Student: What surface does this nanobody cover on its target, a DUF2750 domain-containing protein from Pseudomonadota?

The target is: MMAIHLMADLESDKQRFITRARQSGKVWGLRWKEDGEDKWAYCLSNNTEGDDDLESDISVFVFWSDQAYARRHAVAEWAKYVATSIELDEFIEYWLSNMQEEGVLVGVNFNAELAGIELEPAVLAEALAG

The starting binder is: AVQLQASGGGFVQPGGSLRLSCAASGFLPFILAMGWFRQAPGKEREFVSAINLNGGTTYYADSVKGRFTISRDNSKNTVYLQMNSLRAEDTATYYCAATPRLIMTPYGVSYWGQGTQVTVSS

Modelled complex:
Amino acid sequence: MMAIHLMADLESDKQRFITRARQSGKVWGLRWKEDGEDKWAYCLSNNTEGDDDLESDISVFVFWSDQAYARRHAVAEWAKYVATSIELDEFIEYWLSNMQEEGVLVGVNFNAELAGIELEPAVLAEALAG
Amino acid sequence: AVQLQASGGGFVQPGGSLRLSCAASGFLPFILAMGWFRQAPGKEREFVSAINLNGGTTYYADSVKGRFTISRDNSKNTVYLQMNSLRAEDTATYYCAATPRLIMTPYGVSYWGQGTQVTVSS
């Protein structure tokens, strides 16, 4: 995604996530539970600038600022997933900190093409804490 | 953080069987694969087997294919390694591993268990 206009849209999507999450006190992921399993929606990192063998394997877990926005992505491979909220303080203090330790990335307000800004969890946590 | 508790190691004669268990606890929602590595004295840690937790796809090192079987019990967050037709070359410390990645590689592992000893001696 190299177009300057598209990058501005993705940056706007990120800022909307931060603003709305701080206003509402919640973030939304897509979750599917089976007996004994707890699955959350993810995709592979879109970063193609680094070593392809290692960097293409990084998981990006995706979250949205609004229930309706998350729900619109419950299609195709995520069709059985349910928009599920996480309280913002729990997201910052528990979820993002563990994700940083694990070495995953976080994607926020990805669009219908699953394009969006990928962030280190610690960077997002700082932005959300304000 | 994730804690991994491996167990089931022991002494066995060549041709024998052992079953290893690895129980996972802690922050599990983003762990996508669990598996086993092993390390013999003086050697580098090597991949043995892995299972994808979402689809159940299994992977094996060539040296153990047909002899080892990995499986899981999601209700207990536990994976198992059934080791049959054991050989002296299988003697090693076996380490459980967990990763948020689909492919289990040594540098992609986020959490290691403390290990359990398997000794195959004639």

Tutor: It covers a hydrophobic patch with a polar rim. In CDR1, binder Phe27, Pro29, Phe30 and Leu32 lie across a surface that includes target Trp40, Tyr42, Phe61, Trp95 and Met99. CDR2 meets target Lys39, while CDR3 reaches target Ser59, Glu101 and Glu102. Numbering is sequential along each chain. All the structures and binding effects here come from computation rather than measurement.

Student: Would the binder replacement N54D tighten or loosen the grip on the target?

Tutor: Tighten it, in the prediction. Binder Asn54 rests against target Lys39 with a backbone hydrogen bond. Asp54 forms a salt bridge with that lysine and a hydrogen bond to target Tyr42, so a complementary charge probably helps. This candidate becomes the parent, the design that replacements are made in and compared with.

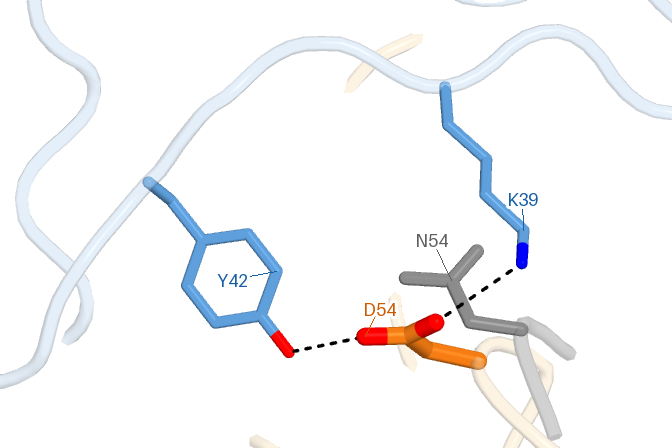
N54D beside target Lys39 and Tyr42, with the old side chain gray, the new one orange and target residues blue. Only one of the repeated predictions is pictured each time, with dashes for its possible hydrogen bonds; only those that persist from model to model count as bonds in the text.

Student: What does R101H do to the strength of the complex?

Tutor: It is predicted to weaken it greatly, so the parent stays. In CDR3, Arg101 only grazes the target around Asp57, whereas histidine packs against target Ile58. At target Glu102, binder Tyr111 gains a hydrogen bond and binder Ser110 loses contact. These shifts don't explain so large a drop.

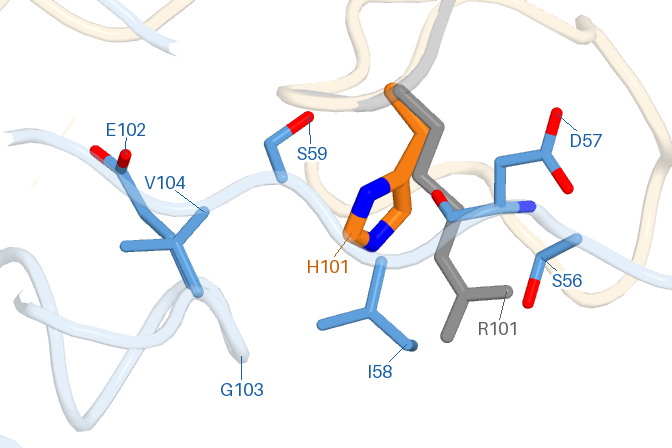
R101H near target Asp57, Ile58 and Ser59.

Student: Does combining P100S, L102V, I103T and Y107R raise binding?

Tutor: It does, as modelled, and all four CDR3 replacements enter the parent. Ser100 keeps proline's backbone hydrogen bond to target Ser59 and trades packing on target Glu102 and Val104 for a bond to the Glu102 backbone. Binder Val102 retains target Tyr42 and adds Leu44. Binder Thr103 makes a backbone hydrogen bond to target Ser56, where isoleucine had no lasting partner, and position 107 stays unengaged. The added bonds may help, but no single replacement can take the credit.

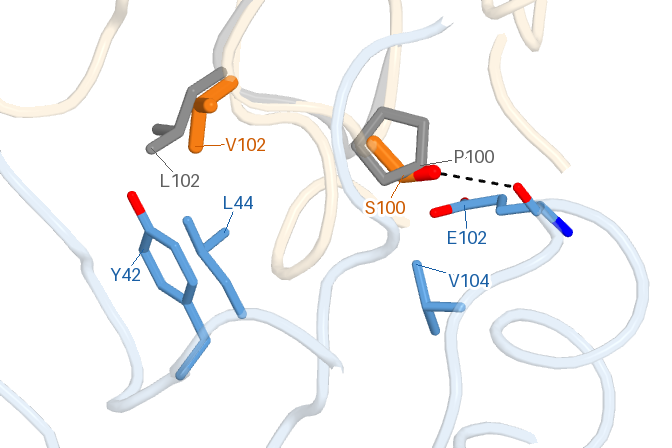
P100S and L102V with target Tyr42, Leu44, Glu102 and Val104.

Student: F27L, F30L, L32W and R107N together: good idea or bad idea for binding?

Tutor: Bad idea; predicted binding drops sharply, and the parent stands. Its Phe27, Phe30 and Leu32 cover target Trp95, Phe61 and Tyr42, while its Arg107 has no regular contact. The candidate cannot be placed reliably, so its contacts are unknown. Disrupted aromatic packing is plausible, though the effects can't be separated.

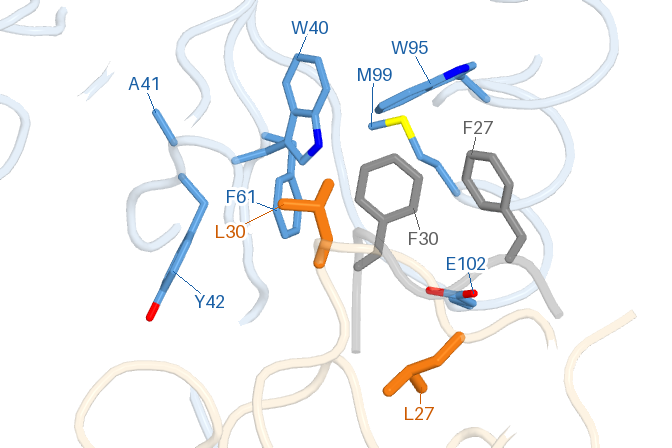
F30L and F27L laid onto the parent's pose, near target Phe61, Trp95 and Met99.

Student: Would T105L tighten or loosen the grip?

Tutor: Loosen it, by the prediction, so Thr105 stays in CDR3. The threonine just brushes target Glu55 and Ser56, whereas leucine presses on Glu55. A greasy side chain may be a poor neighbour for a carboxylate that prefers water.

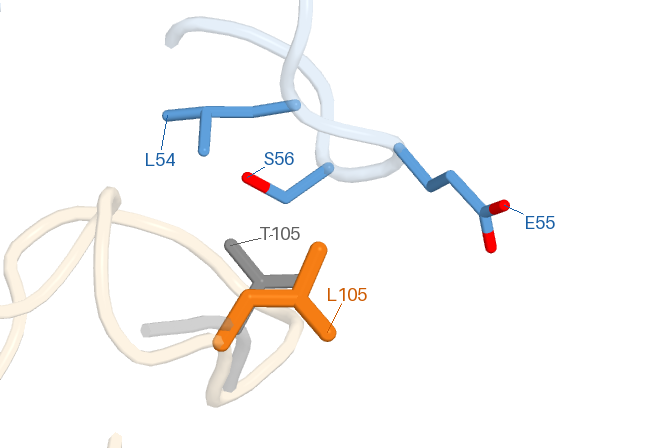
T105L beside target Leu54, Glu55 and Ser56.

Student: What does F30Y do to the strength of the complex?

Tutor: Weakens it severely in the model, so it is set aside. Binder Phe30 touches target Phe61, Trp95, Met99 and Glu102. Tyrosine loses Trp95 and Met99 and picks up target Asn98. Its hydroxyl may be hard to bury, pushing the ring off its hydrophobic partners.

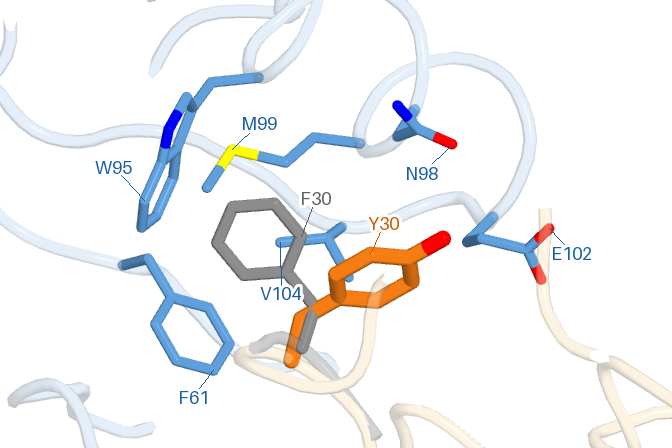
F30Y among target Phe61, Trp95, Asn98 and Met99.

Student: Say whether F30V raises binding.

Tutor: It doesn't; computed binding falls steeply, and Phe30 stays. No dependable bound arrangement emerges. Valine is hydrophobic but probably too short to span target Phe61, Trp95 and Met99 as the ring does.

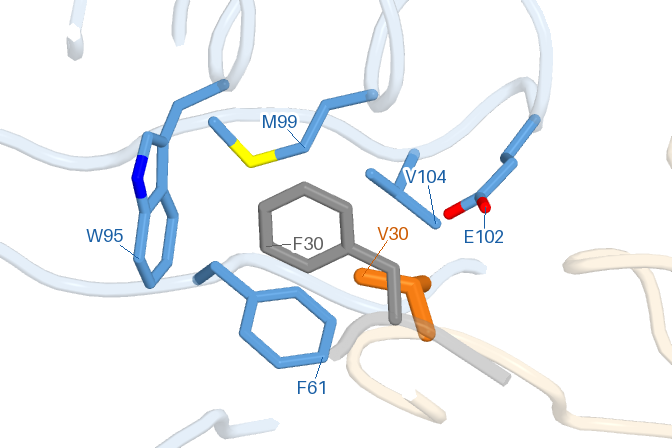
F30V with target Phe61, Trp95 and Met99.

Student: Is I31W a good or bad idea for binding?

Tutor: Bad; expected affinity is far lower, and the parent is unchanged. Ile31 in CDR1 only skims target Glu102, and the candidate's placement is uncertain, so contacts give no explanation. Tryptophan's bulk might disturb the loop carrying binder Phe30.

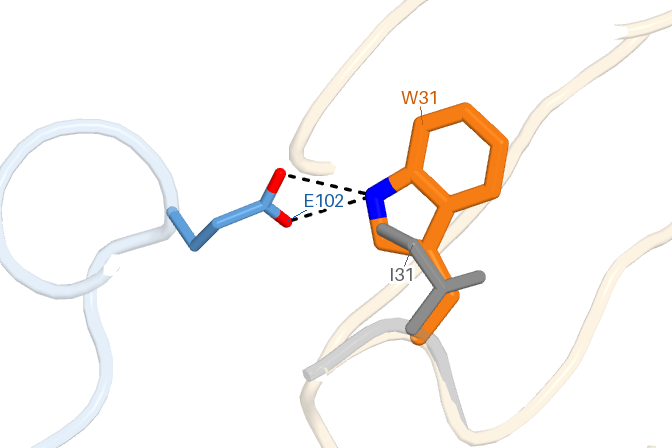
I31W near target Glu102.

Student: Would S100D tighten or loosen the grip?

Tutor: Loosen it greatly, as predicted here, so Ser100 stays. This binder serine hydrogen-bonds with target Ser59 and the backbone of Glu102. The aspartate candidate has no trustworthy pose, but repulsion from that glutamate is a reasonable guess.

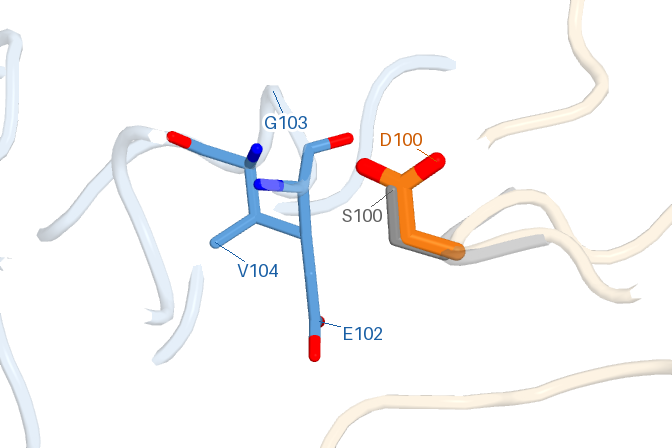
S100D beside target Glu102, Gly103 and Val104.

Student: What do F27Y, F30M, L32V and R101S together do to the complex?

Tutor: They weaken it badly in the prediction, and none is kept. The parent's three CDR1 side chains cover the aromatic patch, and its Arg101 now engages target Ser56 and Ile58. With both regions altered and no reliable pose, the blame can't be assigned.

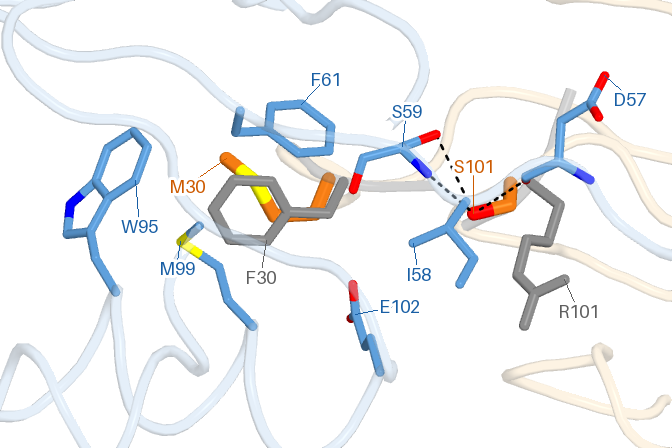
F30M and R101S with target Ile58, Phe61, Trp95 and Met99.

Student: Say whether D54E raises binding.

Tutor: It doesn't; it lowers modelled binding, so Asp54 remains. Glutamate still touches target Lys39 and Tyr42 but loses the salt bridge and hydrogen bond. The charge is the same, so the extra length probably misplaces the carboxylate.

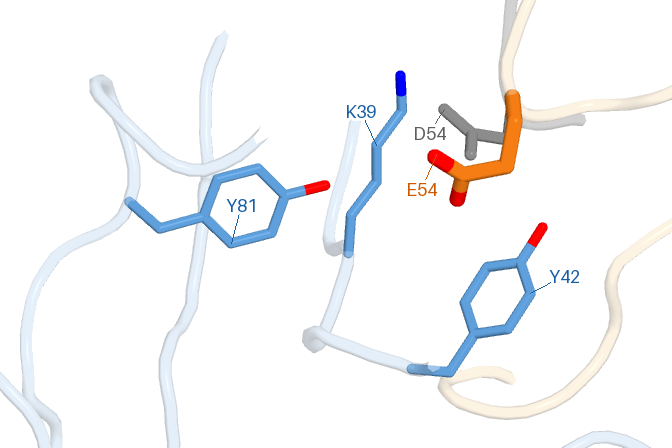
D54E with target Lys39, Tyr42 and Tyr81.

Student: T103Y: good idea or bad idea?

Tutor: Bad idea; predicted binding drops, and the parent keeps Thr103. The backbone hydrogen bond moves from target Ser56 to Asp57, which the tyrosine also leans on. A small polar residue may fit this loop better, though the contacts don't settle it.

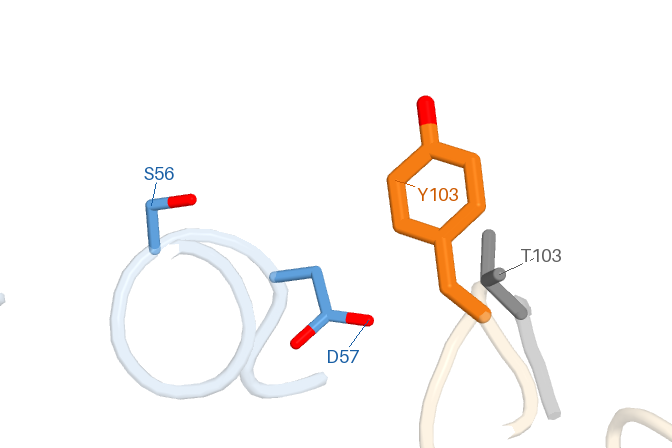
T103Y beside target Ser56 and Asp57.

Student: Would P29V tighten or loosen the grip?

Tutor: Tighten it, according to the model, and this candidate becomes the parent. Binder Pro29 touches target Trp95, while valine reaches both Trp95 and Trp40. Its branched side chain seems to fill the space by these rings better. Binder Phe30 also gains target Asn98, and binder Thr103 gains hydrogen bonds to target Asp57.

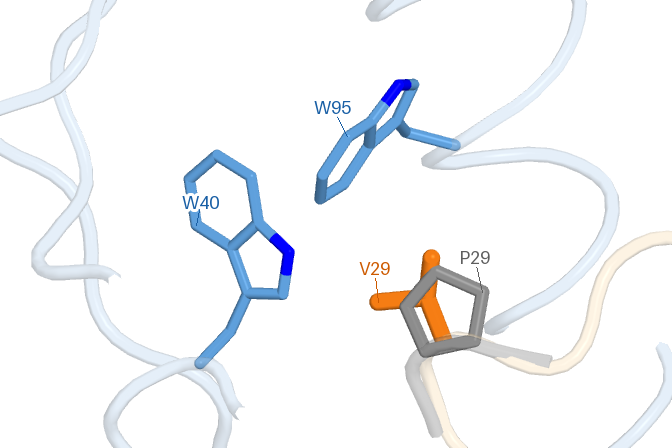
P29V with target Trp40 and Trp95.

Student: What does S100N do to the strength of the complex?

Tutor: The computed complex is much weaker, so serine stays. Asparagine keeps serine's hydrogen bonds and adds contact with target Val104, but binder Ser110 and Tyr111 lose packing on target Glu102 and Glu101, respectively. The larger side chain may nudge CDR3 out of place, suggesting that size could also matter for aspartate here.

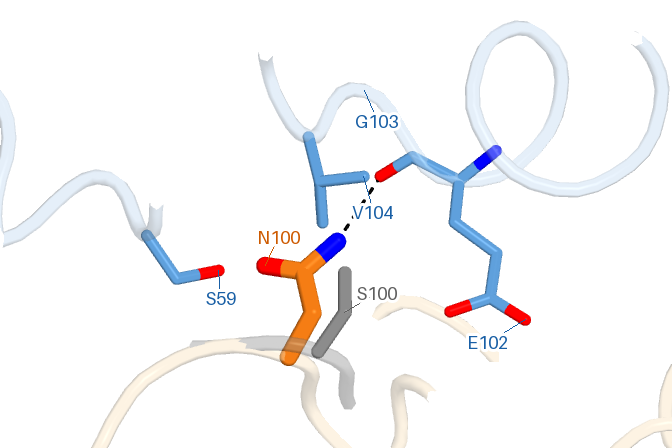
S100N near target Ser59, Glu102 and Val104.

Student: Say whether R107H raises binding.

Tutor: It doesn't; predicted binding is about flat, and the parent keeps Arg107. Neither side chain holds a lasting target contact from this CDR3 position, which probably explains the indifference.

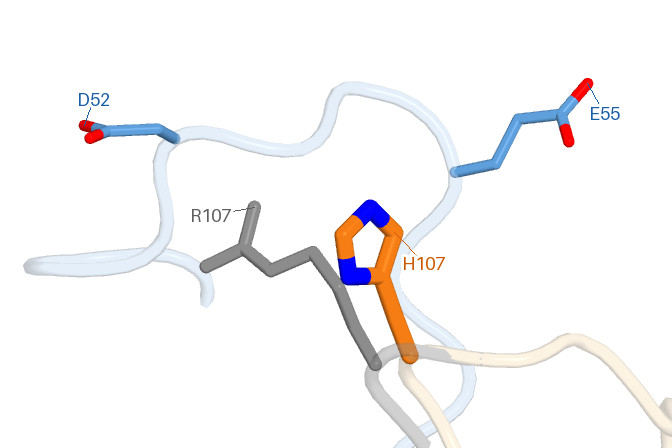
R107H with target Asp52 and Glu55.

Student: Which design comes out best overall?

Tutor: The one carrying P29V, N54D, P100S, L102V, I103T and Y107R. It has a confidently modelled interface and is predicted to bind far better than the start.

Its sequence is: AVQLQASGGGFVQPGGSLRLSCAASGFLVFILAMGWFRQAPGKEREFVSAINLDGGTTYYADSVKGRFTISRDNSKNTVYLQMNSLRAEDTATYYCAATSRVTMTPRGVSYWGQGTQVTVSS

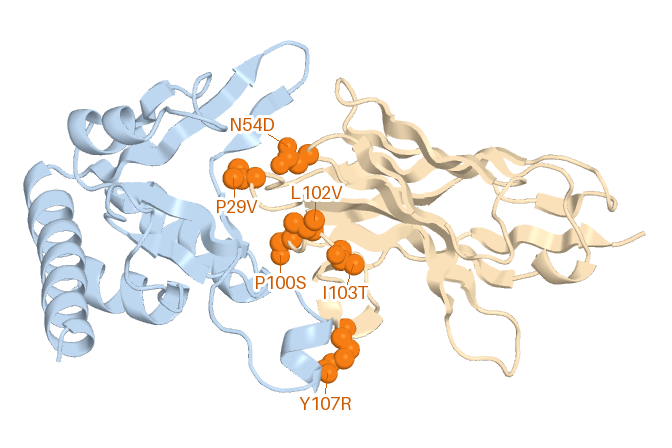
The whole final complex, with the target pale blue, the binder pale orange and side chains that differ from the start as orange spheres.

Student: So what does this target want from a binder?

Tutor: The predictions favor a hydrophobic CDR1 over the target's aromatic patch: Phe30 in particular, with Val29 against the tryptophans. Binder Phe27 and Leu32 share that surface, though neither is varied alone. In CDR2 they favor a short acid, Asp54, facing target Lys39 and Tyr42. In CDR3 they favor compact Ser100 and Thr103 for hydrogen bonding, and arginine over histidine at 101. Binder Val102 covers target Tyr42, and binder Tyr111 meets target Glu101 and Glu102.

On the binder, they argue against shrinking Phe30 or adding a hydroxyl to it, lengthening Asp54, placing aspartate or asparagine at 100, and adding bulk at 31, 103 or 105. A new contact alone is no assurance of better predicted binding.